Tuning a nanobody against a Notoacmeibacter methyltransferase

The target is protein-L-isoaspartate O-methyltransferase from Notoacmeibacter, or possibly one domain of it. The site is a stretch of beta strand and its neighbouring loops, where exposed backbone and hydrophobic side chains lie among charged residues.

Target sequence: MMSEGFAAFALRARENGITDPALVSAFEKAGRDHFVDPAYRDAIWQPRSLPIKCGETLESPDQQIRILARLDLKPGLNVLEIGTGSGFTAAVIGAQAEKLISVERYRTLATAAAGQMKRLGFTHVSIRHGSAFDVLETGEGPFDRMIVWSSFSELPRNISNMMASGGIAVLAIGEPEQQQTVARLEKVGSRFERTDFATARMQPLAEEKALFL

Starting nanobody (VHH): QVQLVESGGGLVQAGGSLRLSCAASGRTSSLKVTGWFRQAQGKEREFVATITGDGIIVYYTNSVKGRFTISRDDATNTVYLQMNSLKPEDTAIYYCAASRKGIPNYRNFLSIVDYWGQGTQVTVSS

This is the structural model for those sequences.
């Protein structure tokens, strides 16, 4: 039975041109109520962010689906997510991806998210406590899809090496503490073609594992 | 200080091709983005394409996507604009432009340009 909150969210997504039934179904089946403090359960589908542990937030579902729609998820893809947070978007991506590596700098959040993936039976989803830079050094990849829930003032120099041919990355570009542009980078040959499609106020990507363990 | 010198403009029939060059000299290591604008007679200067200093990211205005290709040669500090399938509405003065800043929003790129070339005329006859 579709909840009234989810139904309202799905209508808002449709009104904004987001009609991919697999993506909308993945949002429902992920069970967003499992990823928030029970105090906020009546607000989980409202177009607002919600607090989670470690001083972090769960982004509004409207922003999440807008961003994930441009990632063009399909079966059979190897996906990298930077910024697991509560794990909700990892659950959404995991419903569709062949393999997902999701990186979270806070141990508390990473542990909770990994528990949620186990509950969902998502053995193809790996929640990693660490930094995005560690994934680059381990040689994991190249990835078909990359989503970064943090901002860059400049793109990483080795982003091309991270992405498979024809791969798509979605990330925010702009200065910290300011409105950033959400960009889609599609790898064409050795280069990325960039398309800007949204705005965001994301925290900058942080080097945190070595500093906070 | 950076100097930008364009070349390769000219007269071409519709459907034809031209390749513009923008040679950069001076303190070019400070440049984060180089690109092309164009200005048709009686119109405002409009964005065409950009390439980042490392050559990795390109961006095109919608009207040229699929027809124009921007590229760079690091050895000569030269940025090229390969213009294929030219149309009469591509007729304009083409300007090379460069910035020491990254581009957070392409609608504002004009406002962050630090250096301009003199321009080169492209005329596409029907």
């Amino acid at each position: 039975m579709m909840s009234e909150g989810f139904a309202a969210f799905a209508l808002r997504a449709r009104e904004n041109g987001i009609t991919d039934p697999a993506l909308v179904s993945a949002f429902e089946k992920a069970g967003r109520d499992h990823f928030v403090d029970p105090a906020y359960r009546d607000a989980i589908w409202q177009p607002r962010s919600l607090p989670i542990k470690c001083g972090e937030t769960l982004e509004s579902p409207d922003q999440q689906i807008r961003i994930l729609a441009r990632l063009d998820l399909k079966p059979g893809l190897n996906v990298l997510e930077i910024g697991t947070g509560s794990g909700f978007t990892a659950a959404v991506i995991g419903a569709q991806a062949e393999k997902l590596i999701s990186v979270e700098r806070y141990r508390t959040l990473a542990t909770a998210a990994a528990g949620q993936m186990k509950r969902l039976g998502f053995t193809h989803v790996s929640i990693r406590h660490g930094s995005a830079f560690d994934v680059l050094e381990t040689g994991e990849g190249p990835f078909d899809r990359m989503i970064v829930w943090s901002s860059f003032s400049e793109l990483p120099r080795n982003i091309s090496n991270m992405m498979a041919s024809g791969g798509i990355a979605v990330l925010a570009i702009g200065e910290p503490e300011q409105q950033q542009t959400v960009a889609r980078l599609e790898k064409v040959g050795s280069r990325f073609e960039r398309t800007d499609f949204a705005t965001a106020r994301m925290q900058p990507l942080a080097e945190e594992k070595a500093l906070f363990l | 200080q950076v100097q930008l010198v364009e070349s390769g403009g000219g007269l071409v029939q519709a459907g034809g091709s031209l390749r513009l060059s923008c040679a950069a000299s001076g303190r070019t290591s400070s440049l984060k983005v180089t690109g092309w604008f164009r200005q048709a007679q009686g119109k405002e200067r409009e964005f065409v394409a950009t390439i980042t200093g490392d050559g990795i990211i390109v961006y095109y205005t919608n009207s040229v996507k699929g027809r124009f290709t921007i590229s760079r040669d690091d050895a000569t500090n030269t940025v090229y604009l390969q213009m294929n399938s030219l149309k009469p509405e591509d007729t304009a003065i083409y300007y090379c432009a460069a910035s020491r800043k990254g581009i957070p929003n392409y609608r504002n790129f004009l406002s962050i340009v630090d250096y301009w070339g003199q321009g080169t005329q492209v005329t596409v006859s029907s």

Numbering runs sequentially along each chain, not by an antibody scheme. The nanobody has 126 residues, so every higher number below belongs to the target. Nothing here has been tested at the bench, and the structures and binding effects are all computed predictions.

In the starting model, the binder's CDR2 runs along a target strand. I56 and V58 pair their backbones with target F192, V58 also pairs with R194, and G55 makes a backbone hydrogen bond to R191. CDR3 meets target T181 and R194, while K32 in CDR1 forms a salt bridge with target E154. Each candidate is built on the best design so far, the baseline, and compared with it.

1. The I57Y mutant is predicted to bind the target more avidly than the starting design. In CDR2, I57 rests against target L155, L185, F192 and R194. Tyrosine gives up R194, adds P156 and I159, and hydrogen bonds to the P156 backbone, while binder I56 picks up R157. The larger ring probably fills this hydrophobic patch better. Y57 joins the baseline.

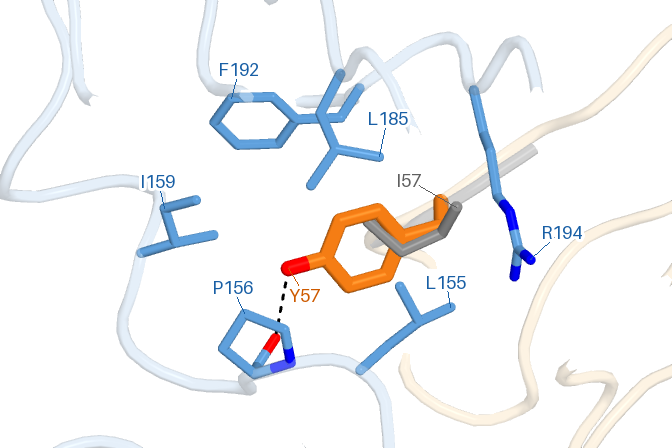
I57Y, with the old side chain gray, the new one orange, and target L155, P156, I159, L185, F192 and R194 blue. Each close-up shows one of several predicted models, with close polar atoms joined by dashes; only those that persist from model to model count as bonds in the text.

2. My guess from the modelling is that Y57A greatly weakens binding. The candidate has no reliable docked structure. A methyl group presumably cannot span the patch that tyrosine covers between target P156, L185 and F192. Y57 stays.

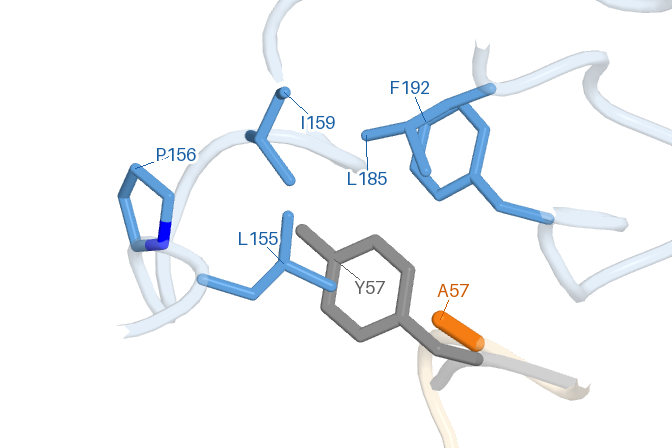
Y57A beside target L155, P156, I159, L185 and F192.

3. The N105Y variant, set against the baseline, is a weaker binder in the prediction. N105 in CDR3 only grazes target T181 and R194, whereas tyrosine settles against T181. That closer contact does not explain the loss, and the substitution is dropped.

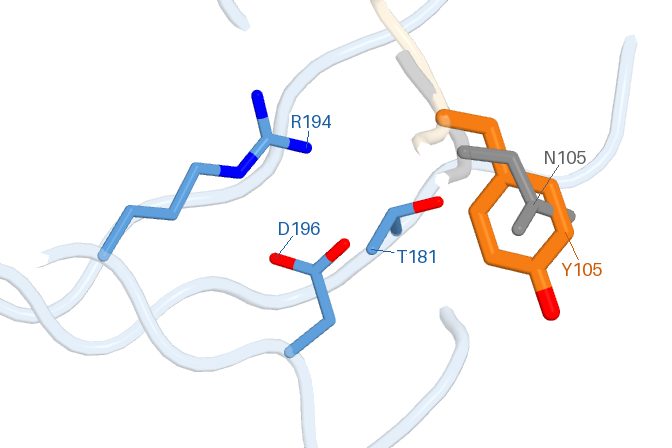
N105Y near target T181, R194 and D196.

4. The N105L and Y106H double mutant is expected to bind less avidly than the baseline. In CDR3, leucine gains a firmer contact with target T181, but histidine loses the hold that Y106 has on R194. Aromatic rings lie well against arginine, so that loss is a plausible cause, though the two substitutions are not separated. Neither is kept.

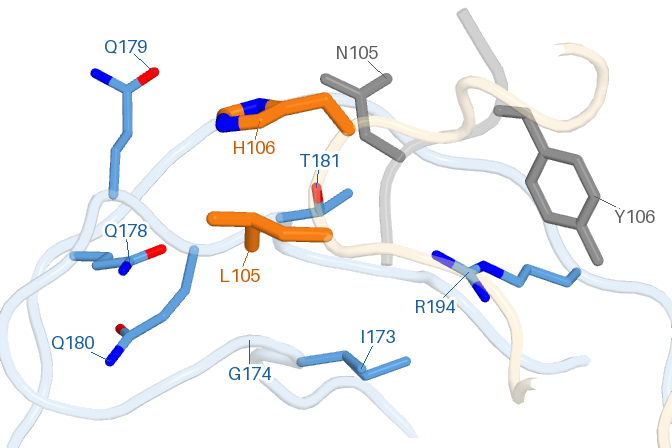
N105L and Y106H with target residues including I173, T181 and R194.

5. I expect from the model that V58W sharply weakens binding. V58 sits in the CDR2 stretch that pairs with target F192 and R194, with its side chain against E193. With tryptophan, no convincing complex emerges. Valine suits a strand, and the bulky indole may disturb the pairing. V58 stays.

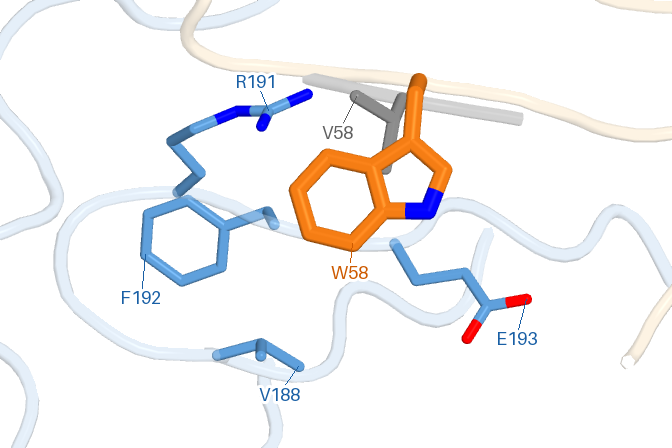
V58W beside target V188, R191, F192 and E193.

6. The variant with I56L and I103V, set against the baseline, is a stronger predicted binder. L56 in CDR2 keeps the contacts with target R157 and F192, including the backbone pairing, and V103 in CDR3 keeps the backbone hydrogen bond to R194. These unchanged contacts do not explain the gain or show which substitution supplies it. Both enter the baseline.

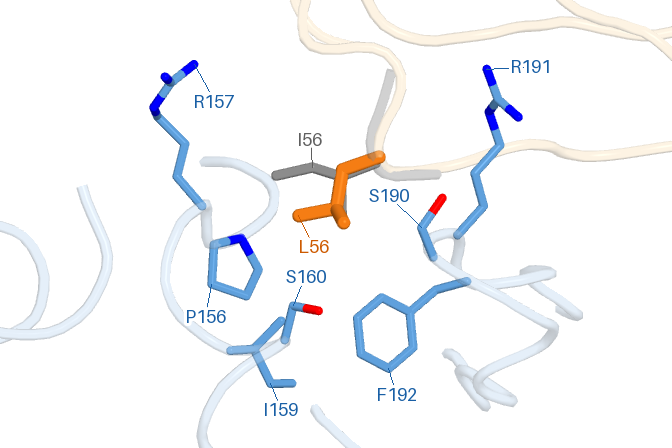
I56L among target residues including R157, R191 and F192.

7. The N105Y and L110P mutant is modelled as binding far less avidly than the baseline. Tyrosine again replaces a glancing contact with packing against target T181, while CDR3 position 110 has no lasting target contact as either residue. Proline might distort the loop, but the contacts cannot assign the blame. Both are discarded.

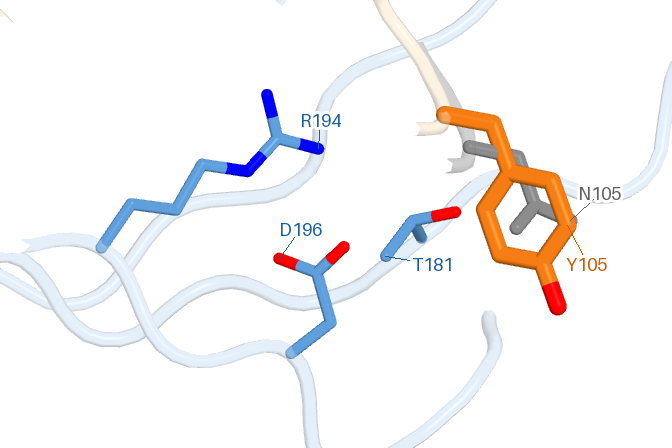
N105Y alongside target T181, R194 and D196.

8. My reading of the prediction is that N105Y alone greatly weakens binding on this baseline. Asparagine only brushes target T181 and R194, yet with tyrosine the nanobody cannot be placed reliably. The reason is unclear, but a large loss evidently does not require L110P. The baseline is unchanged.

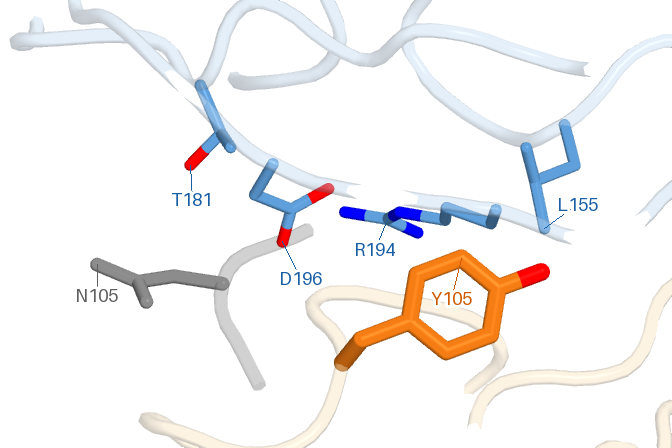
N105Y laid onto the earlier design's pose, near target L155, T181, R194 and D196.

9. The Y57I reversion, compared with the baseline, is computed to be a weaker binder. Isoleucine keeps target L155 and regains R194, but loses P156, L185, F192 and the hydrogen bond to the P156 backbone. This supports the idea that the patch suits a large ring. Y57 is retained.

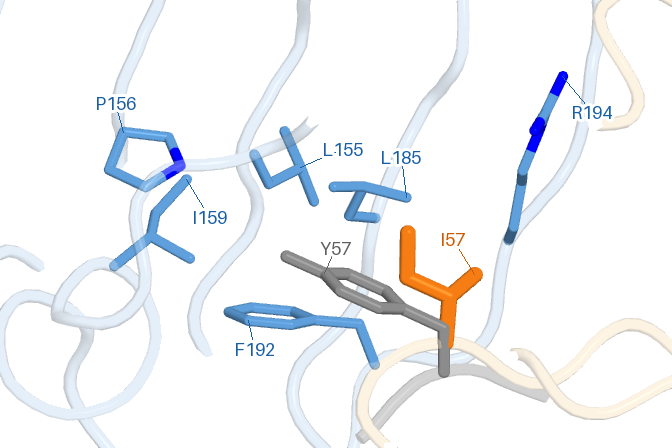
Y57I with target L155, P156, I159, L185, F192 and R194.

10. The D54S and L56F mutant is predicted to bind much less avidly than the baseline. In the baseline's CDR2, D54 forms a salt bridge with target R157, and L56 lies against R157 and F192. The candidate gives no trustworthy pose. Removing the charge, crowding the strand with a ring, or both could be responsible, and neither change is kept.

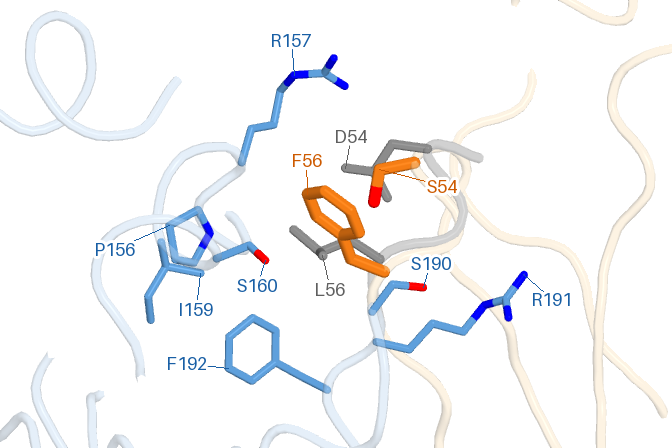
L56F and D54S laid onto the earlier design's pose, near target residues including R157 and F192.

11. Going by the model, my guess is that I51P severely weakens binding. I51, at the start of CDR2, leans on target R191, and the proline version finds no dependable placement. Proline lacks a backbone NH and fits strands poorly, so it may undermine the support for CDR2 as well as that contact. I51 stays.

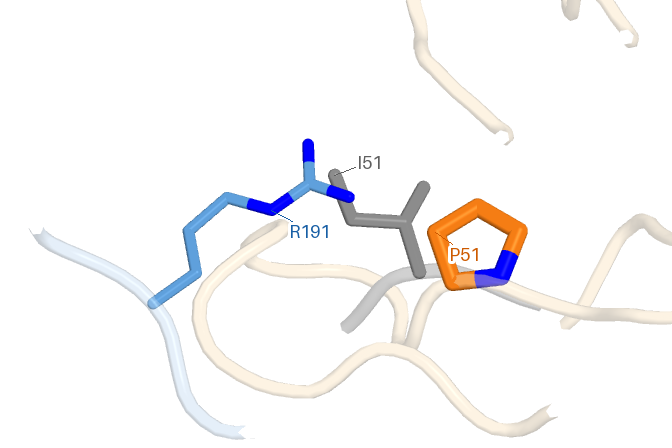
I51P next to target R191.

12. The L56I and Y57F variant, set against the baseline, is predicted to be a roughly equivalent binder. I56 makes the same contacts as leucine. F57 covers target L155, P156, L185 and F192 and adds I159, but cannot hydrogen bond to P156. This suggests that the ring matters more than its hydroxyl, although the accompanying substitution blurs the comparison. The baseline stands.

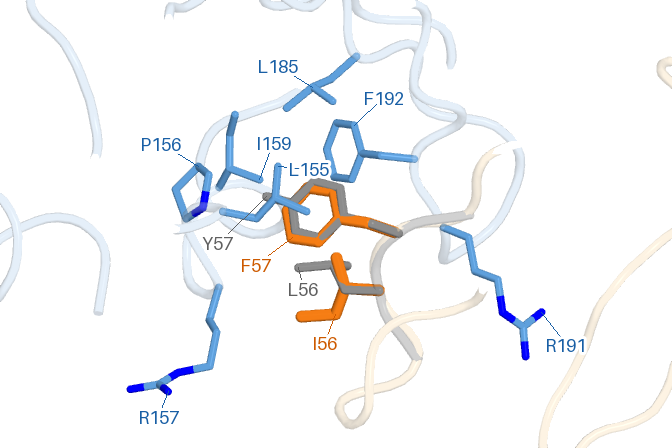
Y57F and L56I among target residues including L155, P156, R157, L185 and F192.

13. The P104S, N105Y and R107P triple mutant is expected to bind far more avidly than the baseline. These CDR3 contacts offer no explanation. Like proline, S104 touches target I173 and makes backbone hydrogen bonds to T181 and R194. Position 105 still only skims T181 and R194, and position 107 still has no steady contact. Moving a proline along the loop may favor its bound shape. N105Y alone fares poorly on earlier baselines, so context seems to matter, and no single substitution can take the credit. All three are carried forward.

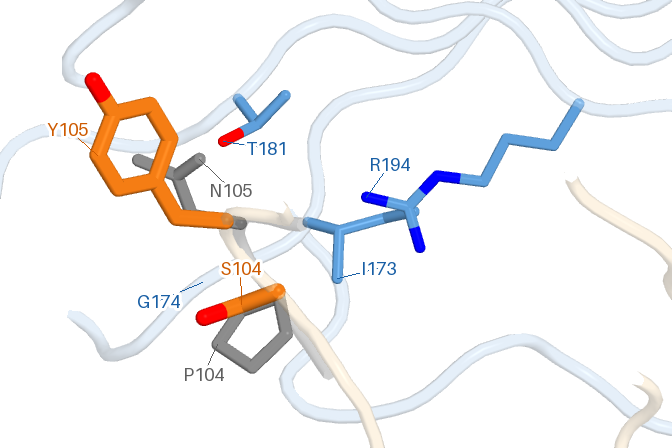
P104S and N105Y beside target I173, G174, T181 and R194.

14. My expectation from the model is that V58I with Y106W greatly weakens binding. In the baseline, V58 pairs with the target strand beside E193, and Y106 lies against target R194. The candidate yields no credible complex. Both substitutions add bulk, perhaps where there is little room, but either could be the cause. Both are rejected.

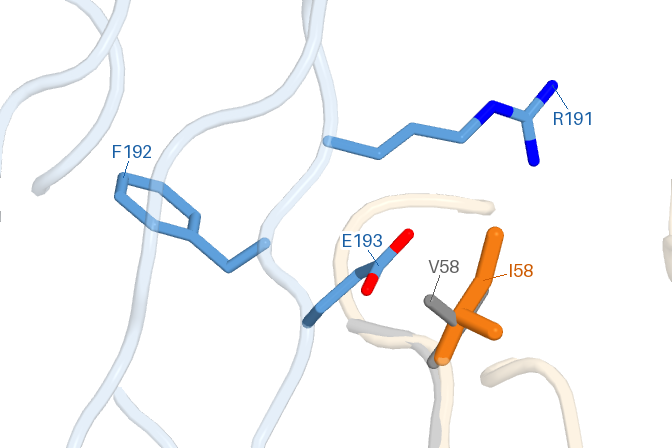
V58I beside target R191, F192 and E193.

15. The D54I and G55D variant is a much weaker predicted binder than the baseline. Position 54 only grazes target R157 before and after. D55 trades glycine's backbone hydrogen bond to R191 for contact with R157 and a hydrogen bond to the N158 backbone. Binder L56 shifts from R157 to R191, and Y57 gains I159. CDR2 seems to sit differently, possibly because its turn needs glycine's flexibility. Neither substitution is kept.

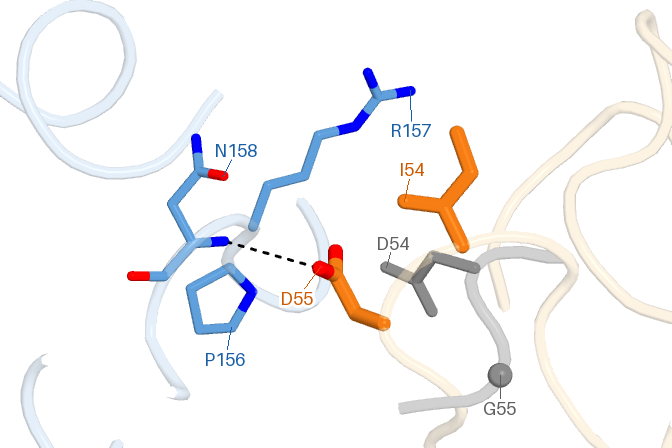
G55D and D54I near target P156, R157 and N158, with the old binder laid onto the new pose.

16. The V58W and V103Q mutant should, by the prediction, bind far less avidly than the baseline. Both valines make backbone hydrogen bonds to target R194, and no reliable arrangement is found once they are replaced. V58W alone is damaging in candidate 5, so this says little about glutamine at 103. Both valines remain.

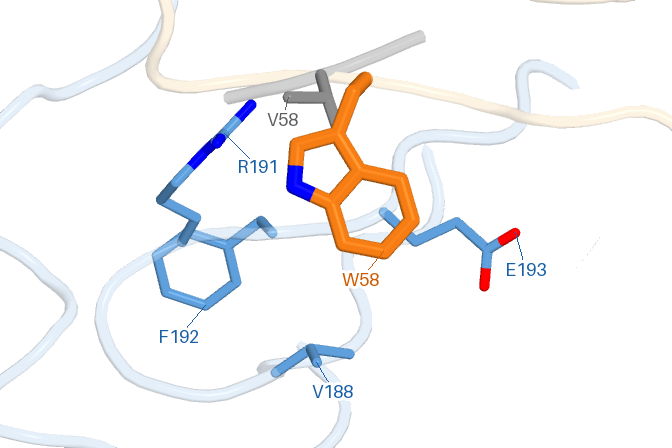
V58W with target V188, R191, F192 and E193.

17. My guess from the computed result is that L56I, G102R and Y105N together weaken binding greatly. I56 keeps its backbone pairing and adds packing against target F192, while N105 just brushes T181. In CDR3, R102 reaches target E154 where glycine has no steady contact, and binder K32 loses its salt bridge to E154. Arginine may displace the lysine, or the substitutions may reshape CDR3. None is adopted.

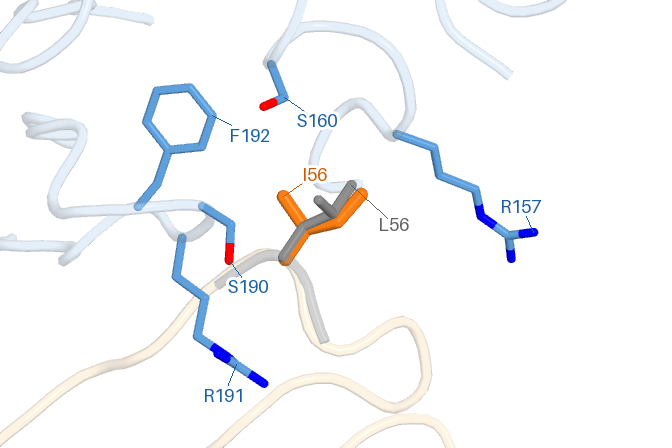
L56I near target R157, S160, S190, R191 and F192.

18. The Y106F variant, set against the baseline, is modelled as a far weaker binder. The ring still lies against target R194, but binder Y59 in CDR2 loses its contacts with T195 and D196. Only a hydroxyl has been removed, so I infer that it helps organize this part of the interface. Y106 stays.

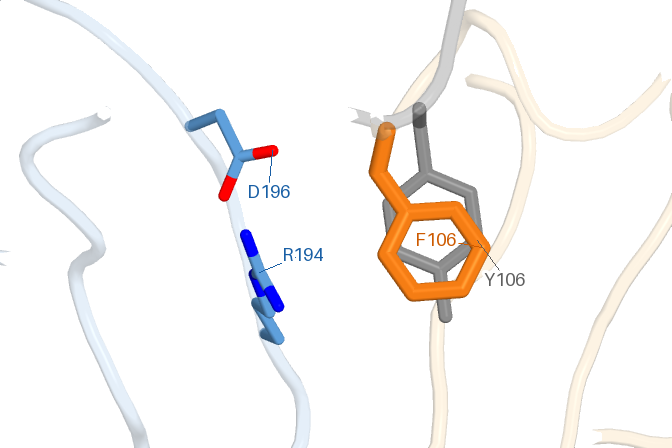
Y106F beside target R194 and D196.

The best design overall is candidate 13, which carries I56L, I57Y, I103V, P104S, N105Y and R107P. It is predicted to bind far better than the start, and its interface is modelled with confidence.

Final sequence: QVQLVESGGGLVQAGGSLRLSCAASGRTSSLKVTGWFRQAQGKEREFVATITGDGLYVYYTNSVKGRFTISRDDATNTVYLQMNSLKPEDTAIYYCAASRKGVSYYPNFLSIVDYWGQGTQVTVSS

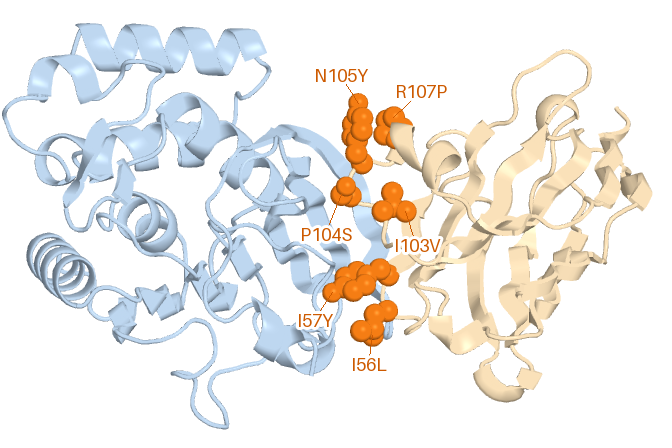
The whole final complex, with the target pale blue, the binder pale orange and the side chains that differ from the start as orange spheres.

So what does this target want? The predictions favor a CDR2 that pairs its backbone with target F192 and R194 and puts an aromatic ring at binder position 57, against target L155, P156, L185 and F192. Tyrosine has the best support there, and phenylalanine looks tolerable. Around it, they favor keeping I51, G55, a leucine or isoleucine at 56 and a compact valine at 58, along with Y59 against target R194 to D196 and the salt bridge from K32 to target E154.

In CDR3, the predictions favor backbone hydrogen bonds from positions 103 and 104 to the target's T181 and R194 region, and a tyrosine, hydroxyl included, at 106. S104, Y105 and P107 are best treated as a set. They argue against a smaller aliphatic residue at 57, tryptophan at 58, proline at 51 and N105Y on its own. Combinations that shift the CDR2 turn or cost K32 its salt bridge also look worth avoiding, even when they add new contacts.